A nanobody on a MarR-type domain, one substitution at a time

The target is an HTH marR-type domain-containing protein, and the sequence used here may be only one domain of it. Proteins of this family are typically bacterial transcription regulators that bind DNA. The binder is a nanobody, a single antibody domain that reaches its target mainly through three loops, CDR1, CDR2 and CDR3. All the structures and outcomes below are computed, and no experiment has confirmed any of them.

Target sequence: MPPTPRKMTETVTRADLEELSEFRYRLRRFLRRSEECLHAEGITPLQYMLMLHTRAFPDRDWATVGEIAERLQASSPGTVALITRCEAAGLVTRVPGAYDRRHSQVHLTPKGERCLMKVAVFHKSEVQSFGWAFRDKEE
Starting nanobody: QVQLVESGGGLVQAGGSLRLSCAASGSIAGYHMLGWYRQAPGKQRELVAAIDSNGNIDYADSVKGRFTLSRDNAKNTVYLQMNSLKPEDTAVYYCNVRLGRDYWGQGTQVTVSS

Here is the predicted structure of the unmutated complex.
């Protein structure tokens, strides 16, 4: 009778801990540098993420409330509250495209576009330097 | 399919003025944003001025008070009035229309001599 198949990772090795530690260090360092850039420009991390996911939404330059909530991994009520705060800051605007809020289009204003592009210039090399930590498990 | 044609660029002395025009050959009635970008050699393209369909207008800090964006809806045309020009304003200026995607003109050269 054949033995029970063993799981691939029944024991955590020192090498596993080193890899997990390095990944967490690099991730935290990236996020800290990003937060410092955003703070210098008067933009919160959530405002940045909302603008980024909205403007870079596939095949469009806008997104719906539901699409933004999915990209943020956030609840719809929390996303609506964030959009409202971004509107008050002059960063985005809602365009009525449907008869209810789930079909409203969120667009960047000219101020939002300028703010996003300014911070994105800073982040471009930082993301490229870090991005291969998120690639598929090849090489 | 929207085609954009810029005009009004050229050589001007520092302190002078130019008016850029951007005529659209197709309908832009559903636009989300209209504006101007500029790019100097070896530099990143930057937003200069933009207006959205709700009338919100914004300007780059370096041009506030000197540049004025306007639109003539009847002529399907966007303008950039550039006053008090400085040598650092020297760049290729591009018209941009955002209508689900970005449409760009070929650009017009603005050169400001000292």
């Amino acid at each position: 009778m054949p033995p029970t198949p063993r799981k691939m990772t029944e024991t955590v090795t020192r090498a596993d801990l080193e890899e997990l530690s390095e990944f967490r260090y690099r991730l935290r360092r990236f996020l800290r540098r990003s937060e410092e850039c955003l703070h210098a420009e008067g933009i919160t991390p959530l405002q940045y993420m909302l603008m980024l996911h909205t403007r870079a939404f596939p095949d469009r330059d806008w997104a719906t409330v539901g699409e933004i909530a999915e990209r943020l991994q956030a609840s719809s009520p929390g996303t609506v509250a964030l959009i409202t705060r971004c509107e008050a800051a002059g960063l985005v605007t809602r365009v009525p495209g449907a008869y209810d809020r789930r079909h409203s289009q969120v667009h960047l204003t000219p101020k939002g576009e300028r703010c996003l592009m300014k911070v994105a210039v800073f982040h471009k090399s930082e993301v490229q330097s870090f991005g291969w930590a998120f690639r598929d498990k090849e090489e | 399919q929207v085609q954009l044609v810029e005009s009004g660029g050229g050589l001007v002395q520092a302190g002078g003025s130019l008016r850029l025009s951007c005529a659209a050959s197709g309908s832009i009635a559903g636009y989300h944003m209209l504006g101007w970008y500029r790019q100097a050699p070896g530099k990143q393209r930057e937003l200069v001025a933009a207006i959205d369909s709700n009338g919100n207008i914004d300007y780059a800090d370096s041009v506030k008070g000197r540049f004025t964006l306007s639109r003539d809806n009847a002529k399907n045309t966007v303008y950039l009035q550039m006053n008090s020009l400085k040598p650092e304003d020297t760049a290729v200026y591009y018209c941009n229309v955002r209508l689900g995607r970005d449409y760009w003109g070929q650009g017009t050269q603005v050169t400001v001599s000292s």

Residues are numbered sequentially along each chain as shown, so the nanobody numbers do not follow an antibody numbering scheme.

In the predicted complex, the starting design sits over two neighbouring parts of the target. CDR2 lies on the start of a helix: A50, D52, N56 and D58 all touch the target's P110, and D58 also reaches K111 and forms a salt bridge with R114. M33 of CDR1 joins them, touching T109, P110 and E113, while the framework residues Y37 and L47 meet E113 from the side. The second part is around the target's R55 and D61. There H32 of CDR1 hydrogen-bonds to D61, R98 of CDR3 forms salt bridges with D61 and E113 while sitting close to the like-charged R55, and D102 pairs with R55. This starting design is the first baseline.

Q: Imagine a version of the binder that differs from the baseline only by A50Y + R98N. A50 is a small CDR2 residue resting on the target's P110, and R98 is the CDR3 arginine that bridges to D61 and E113. How would its affinity compare?

A: Much lower predicted affinity than the baseline, which stays as it is. The model no longer settles on a confident pose, so there are no new contacts to read. Tyrosine is far bulkier than alanine, and asparagine has no charge to pair with D61 or E113. Either change could plausibly hurt, and this design cannot separate them.

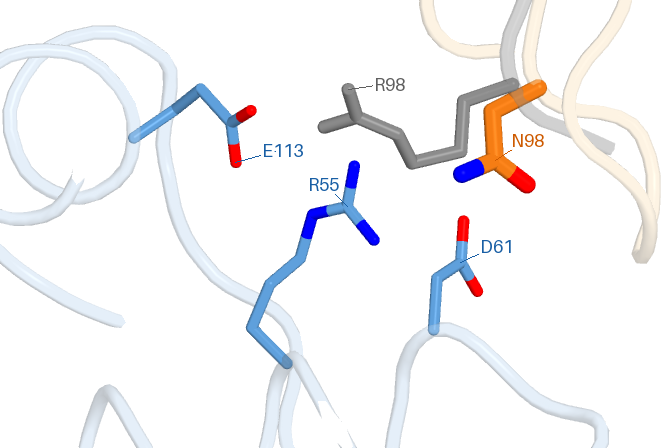
Close-up of R98N laid onto the earlier design's pose, with the old side chain in gray, the new one in orange and the target's R55, D61 and E113 in blue. Dashes in these pictures mark polar contacts in a single prediction; a bond that most other predictions lack is treated as absent in the text.

Q: What is the binding consequence of R98E + G100R? R98 has the contacts just described, and G100, also in CDR3, only grazes the target's D59, R60 and D61.

A: Strongly reduced binding, by prediction, and the baseline is kept. Again no reliable placement comes out. A likely factor is charge: glutamate is negative, as are D61 and E113, so attraction would give way to repulsion. The arginine at 100 is a large change from glycine and may contribute as well.

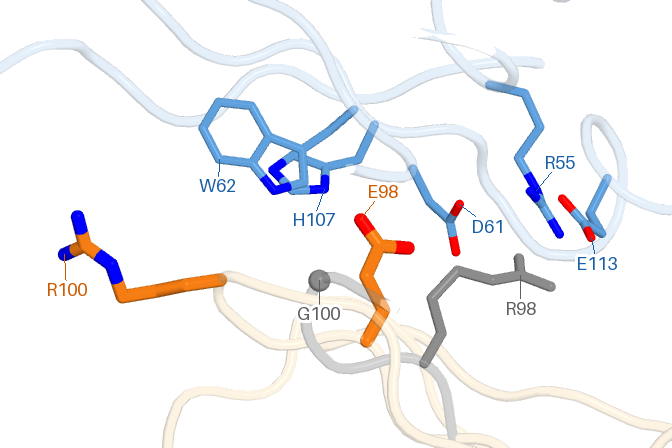
Close-up of R98E + G100R with the target's R55, D61, W62, H107 and E113.

Q: Does N56S strengthen or weaken the complex with the target? N56 is a CDR2 residue that lies against the target's P110.

A: It is predicted to weaken it, by a clear but not drastic margin, so the baseline does not change. S56 makes only marginal contact with P110. Serine is smaller than asparagine, and the lost contact probably reflects that shorter reach.

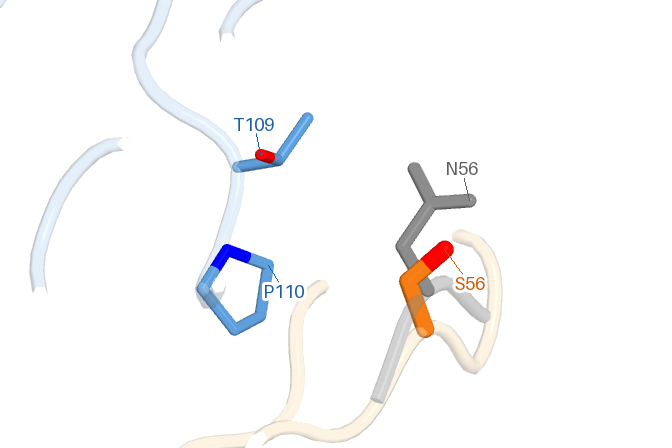
Close-up of N56S with the target's T109 and P110.

Q: Consider a design that differs from the baseline only by D58T. D58, in CDR2, touches the target's P110 and K111 and forms a salt bridge with R114. How would its affinity compare?

A: Much lower, according to the model, and the baseline holds. The predicted pose is too uncertain to list contacts for T58. Threonine is uncharged, so it cannot replace the salt bridge to R114, and that is the likeliest reason for the loss.

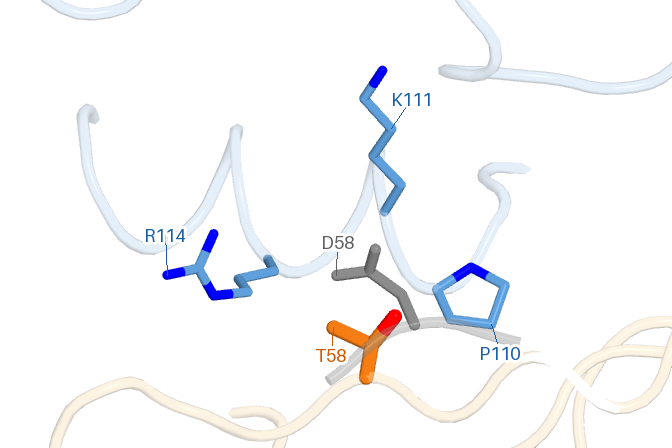
Close-up of D58T with the target's P110, K111 and R114.

Q: What does N54R + N56S do to binding? N54, near the tip of CDR2, has only slight contact with the target's T93 and R94, while N56 rests on P110.

A: Enhanced binding is predicted, a clear gain, and this design becomes the new baseline. R54 now lies against T93, and S56 keeps its contact with P110. N56S was unfavorable by itself, so the gain probably depends on the longer arginine side chain reaching T93. N54R has not been tested alone, however, so the credit belongs to the pair.

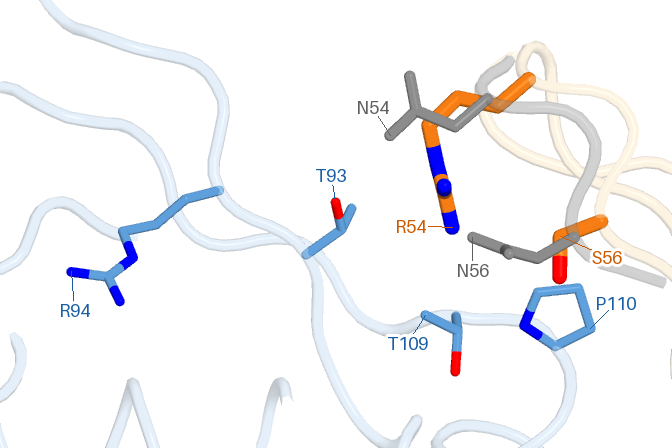
Close-up of N54R + N56S with the target's T93, R94, T109 and P110.

Q: Does A50W strengthen or weaken the complex? In the baseline, which now carries R54 and S56, A50 still rests on the target's P110.

A: It weakens the predicted complex severely, and the baseline is retained. No dependable pose emerges for W50. Tryptophan is the largest side chain and alanine one of the smallest, so crowding against the target is a reasonable inference.

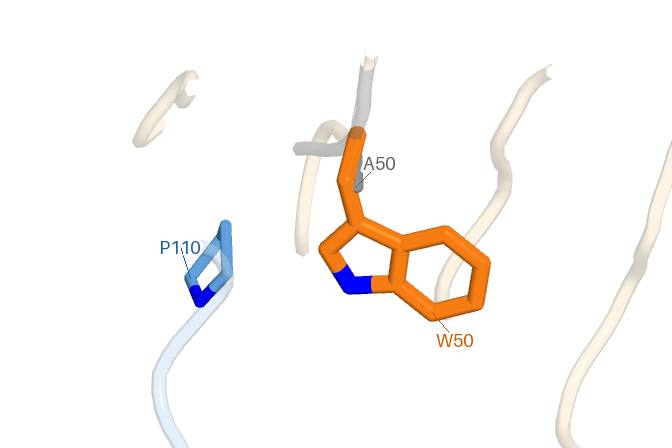
Close-up of A50W laid onto the earlier design's pose, with the target's P110.

Q: Picture the baseline with R54Y as its only substitution. R54 is the CDR2 arginine lying against the target's T93. Would affinity be higher, lower or about the same?

A: Far lower, in the model's estimate, so R54 stays. The prediction does not place Y54 with any confidence. Tyrosine exchanges a long, flexible, charged chain for an aromatic ring, which may not suit this spot, although there are no contacts to show why.

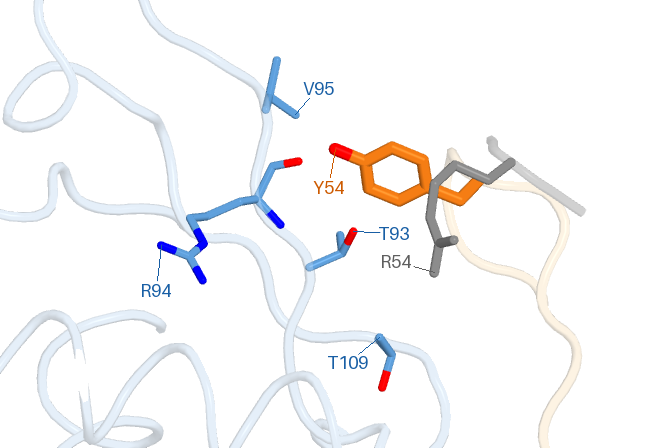
Close-up of R54Y laid onto the earlier design's pose, with the target's T93, R94, V95 and T109.

Q: What is the consequence for binding of R54Q + R98L? R54 touches the target's T93. R98 touches R55 and D61, forms salt bridges with D61 and E113, and sits near the like charge of R55.

A: Essentially unaltered binding is predicted, and the baseline is not replaced. Q54 has no steady contact with the target, while L98 still touches R55 and D61, and the backbone of G100 gains a hydrogen bond to D61. Losses and gains may be cancelling out, but with both positions changed at once that remains a guess.

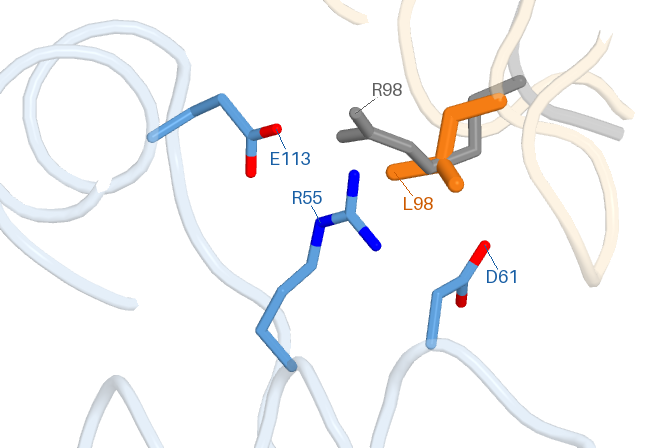
Close-up of R98L with the target's R55, D61 and E113.

Q: Does R54H strengthen the complex or weaken it? The arginine being replaced is the one in contact with the target's T93.

A: It is predicted to weaken it by a large margin, leaving the baseline in place. H54 cannot be placed reliably. Histidine, like tyrosine, puts a ring where a longer, flexible chain had been, and that shared feature may be the problem.

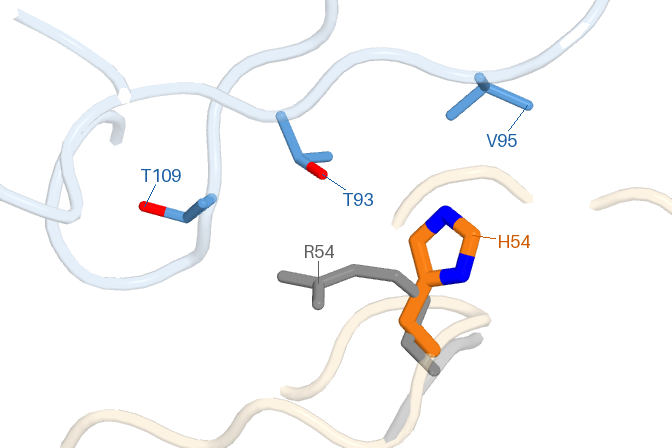
Close-up of R54H with the target's T93, V95 and T109.

Q: How would affinity compare if the baseline carried S56H and nothing else new? S56 is the small CDR2 residue resting on the target's P110.

A: Lower predicted affinity, a clear loss though not a collapse, so S56 is kept. H56 actually touches more of the target than serine does, meeting T93 and T109 as well as P110. The contacts therefore don't explain the result.

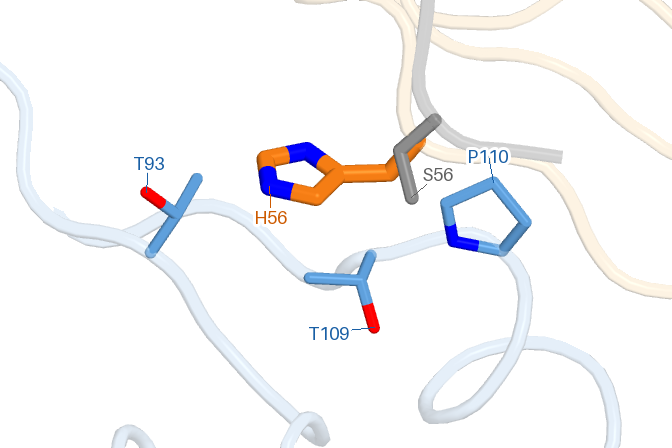
Close-up of S56H with the target's T93, T109 and P110.

Q: What happens to binding with D58E? In the baseline, D58 touches the target's P110, K111 and R114 and forms a salt bridge with R114. Glutamate has the same charge on a slightly longer side chain.

A: Strongly reduced binding is predicted, and the baseline stands. No trustworthy pose is found. Since the charge is unchanged, the extra length is the probable cause, which suggests that this position depends on size as well as charge.

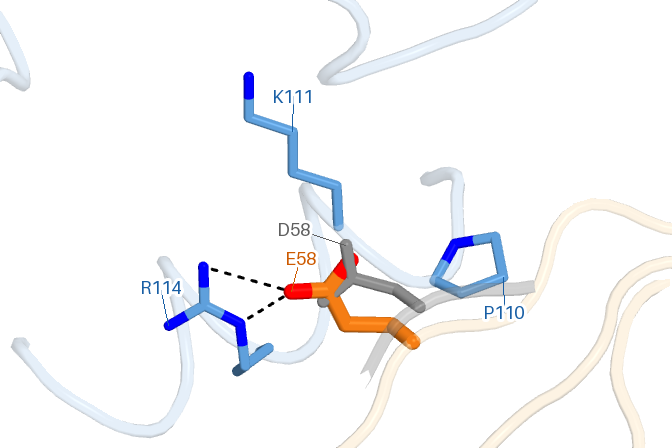
Close-up of D58E with the target's P110, K111 and R114.

Q: Does R98L, this time as the only substitution, strengthen or weaken the complex? R98 has salt bridges to the target's D61 and E113, but also sits close to the positive charge of R55.

A: It strengthens the predicted complex clearly, and this design is the new baseline. L98 still touches R55 and D61, and the backbone of G100 hydrogen-bonds to D61, though the binder's D102 now comes close to the like-charged E113. An uncharged side chain gives up the salt bridges but also avoids the crowding with R55, which may be the better bargain. Joined to R54Q, the same substitution gave no net change, so keeping R54 appears to matter.

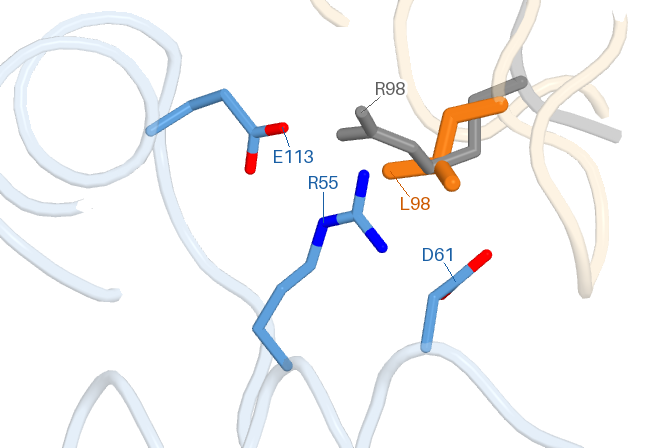
Close-up of R98L with the target's R55, D61 and E113.

Q: Take the baseline, now with L98, and add only M33Q. M33, in CDR1, touches the target's T109, P110 and E113. Where would the affinity go?

A: Much lower, by prediction, so M33 remains. The model gives no firm pose for Q33. Glutamine is similar in length to methionine but polar, which hints that a greasy side chain is preferred here.

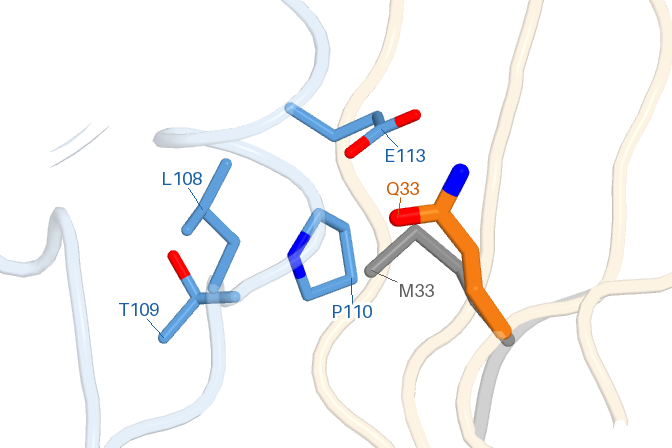
Close-up of M33Q laid onto the earlier design's pose, with the target's L108, T109, P110 and E113.

Q: What is the effect on binding of L98A? L98 is the CDR3 leucine in contact with the target's R55 and D61.

A: Reduced binding is predicted, a plain loss, and L98 is retained. A98 has only faint contact with R55 and D61, as expected of a much smaller side chain. The surroundings shift too: Y31 of the binder picks up contacts with T93, V95 and H107, while H32 loses its hydrogen bond to D61 and R54 loses its contact with T93.

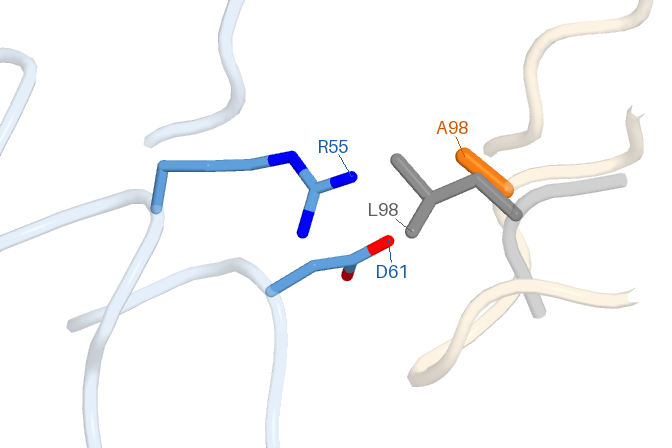
Close-up of L98A with the target's R55 and D61.

Q: Does M33E strengthen or weaken the complex? The methionine it replaces touches the target's T109, P110 and E113.

A: It is predicted to weaken it greatly, and the baseline is unchanged. E33 has no confidently predicted position. Like glutamine, glutamate gives up methionine's greasy character, and it also brings a negative charge towards E113, which is negative itself.

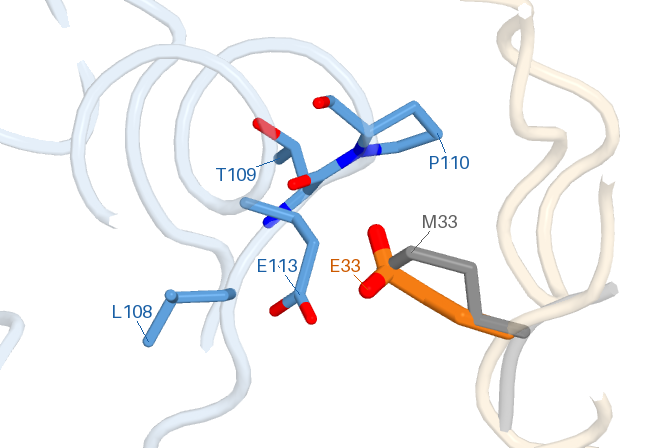
Close-up of M33E laid onto the earlier design's pose, with the target's L108, T109, P110 and E113.

Q: Suppose A50Y is made alone on the baseline. A50 touches the target's P110. How would affinity compare?

A: Far lower than the baseline, in the model's view, and A50 stays. Y50 is left without a reliable pose. Here tyrosine is enough to cause a large predicted loss unaided, and its bulk is the likely reason, as with tryptophan.

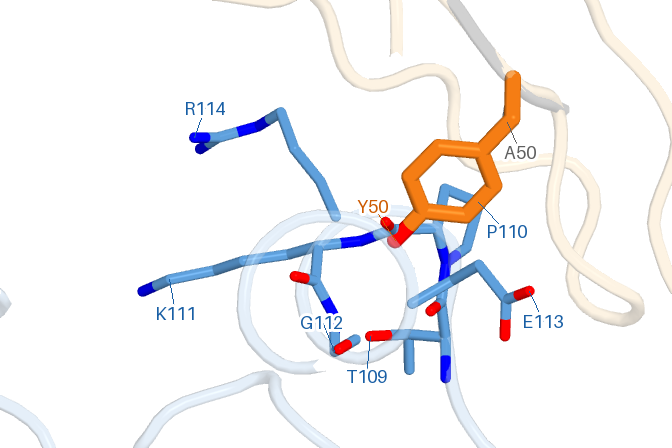
Close-up of A50Y laid onto the earlier design's pose, with the target's T109, P110, K111, G112, E113 and R114.

Q: What does H32Y + Y59D do to binding? H32, in CDR1, hydrogen-bonds to the target's D61 and also touches H107. Y59, in CDR2, makes a hydrogen bond to R114 through its backbone.

A: Strongly reduced binding is predicted, so the baseline carries through. No clear pose is available for either new residue. Two positions changed together, and nothing here shows which one matters more.

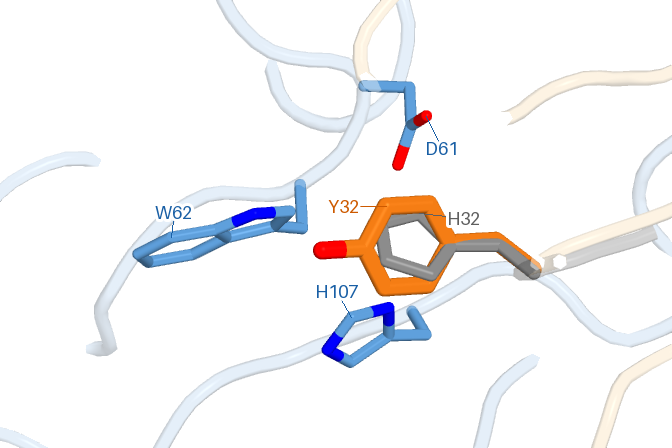
Close-up of H32Y laid onto the earlier design's pose, with the target's D61, W62 and H107.

The best design overall is the starting nanobody with N54R, N56S and R98L. It is predicted to bind far better than the start, and its modelled interface is moderately confident.

Final nanobody: QVQLVESGGGLVQAGGSLRLSCAASGSIAGYHMLGWYRQAPGKQRELVAAIDSRGSIDYADSVKGRFTLSRDNAKNTVYLQMNSLKPEDTAVYYCNVLLGRDYWGQGTQVTVSS

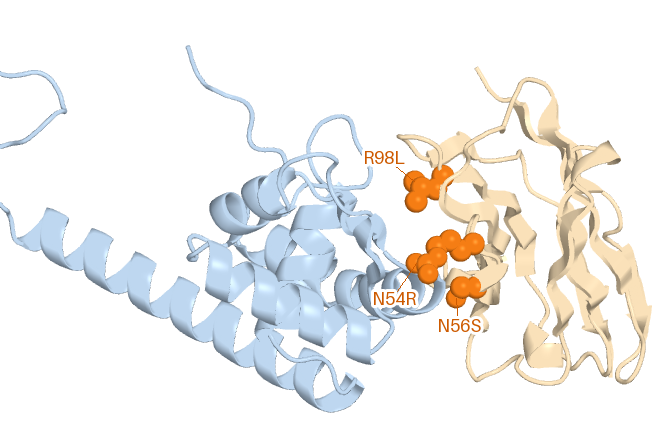
The whole final complex, with the target in pale blue, the binder in pale orange and the side chains that differ from the start as orange spheres.

What does this target want from a binder? The predictions favor a close fit over P110 and the helix it begins. Position 50 should stay small, since both large aromatic residues tried there did badly. Position 33 favors a greasy side chain such as methionine over polar or charged ones. Position 58 favors aspartate itself, facing R114: threonine loses the charge, and glutamate keeps it but still fails in the model.

At the edge of CDR2, arginine at 54 is the favored choice, reaching T93, while tyrosine and histidine are best avoided. Serine at 56 looks good only alongside R54; it did poorly beside the original asparagine, and the larger histidine did not improve on it.

Around R55 and D61, the predictions favor a mid-sized, uncharged, greasy residue at 98. Leucine does better than arginine, whose charge sits near R55, and better than alanine, which is too small to keep good contact. Asparagine and glutamate at 98 were tried only in combinations, so the case against them is weaker. H32, with its hydrogen bond to D61, and D102, paired with R55, are sensible to keep, though neither has been tested by itself.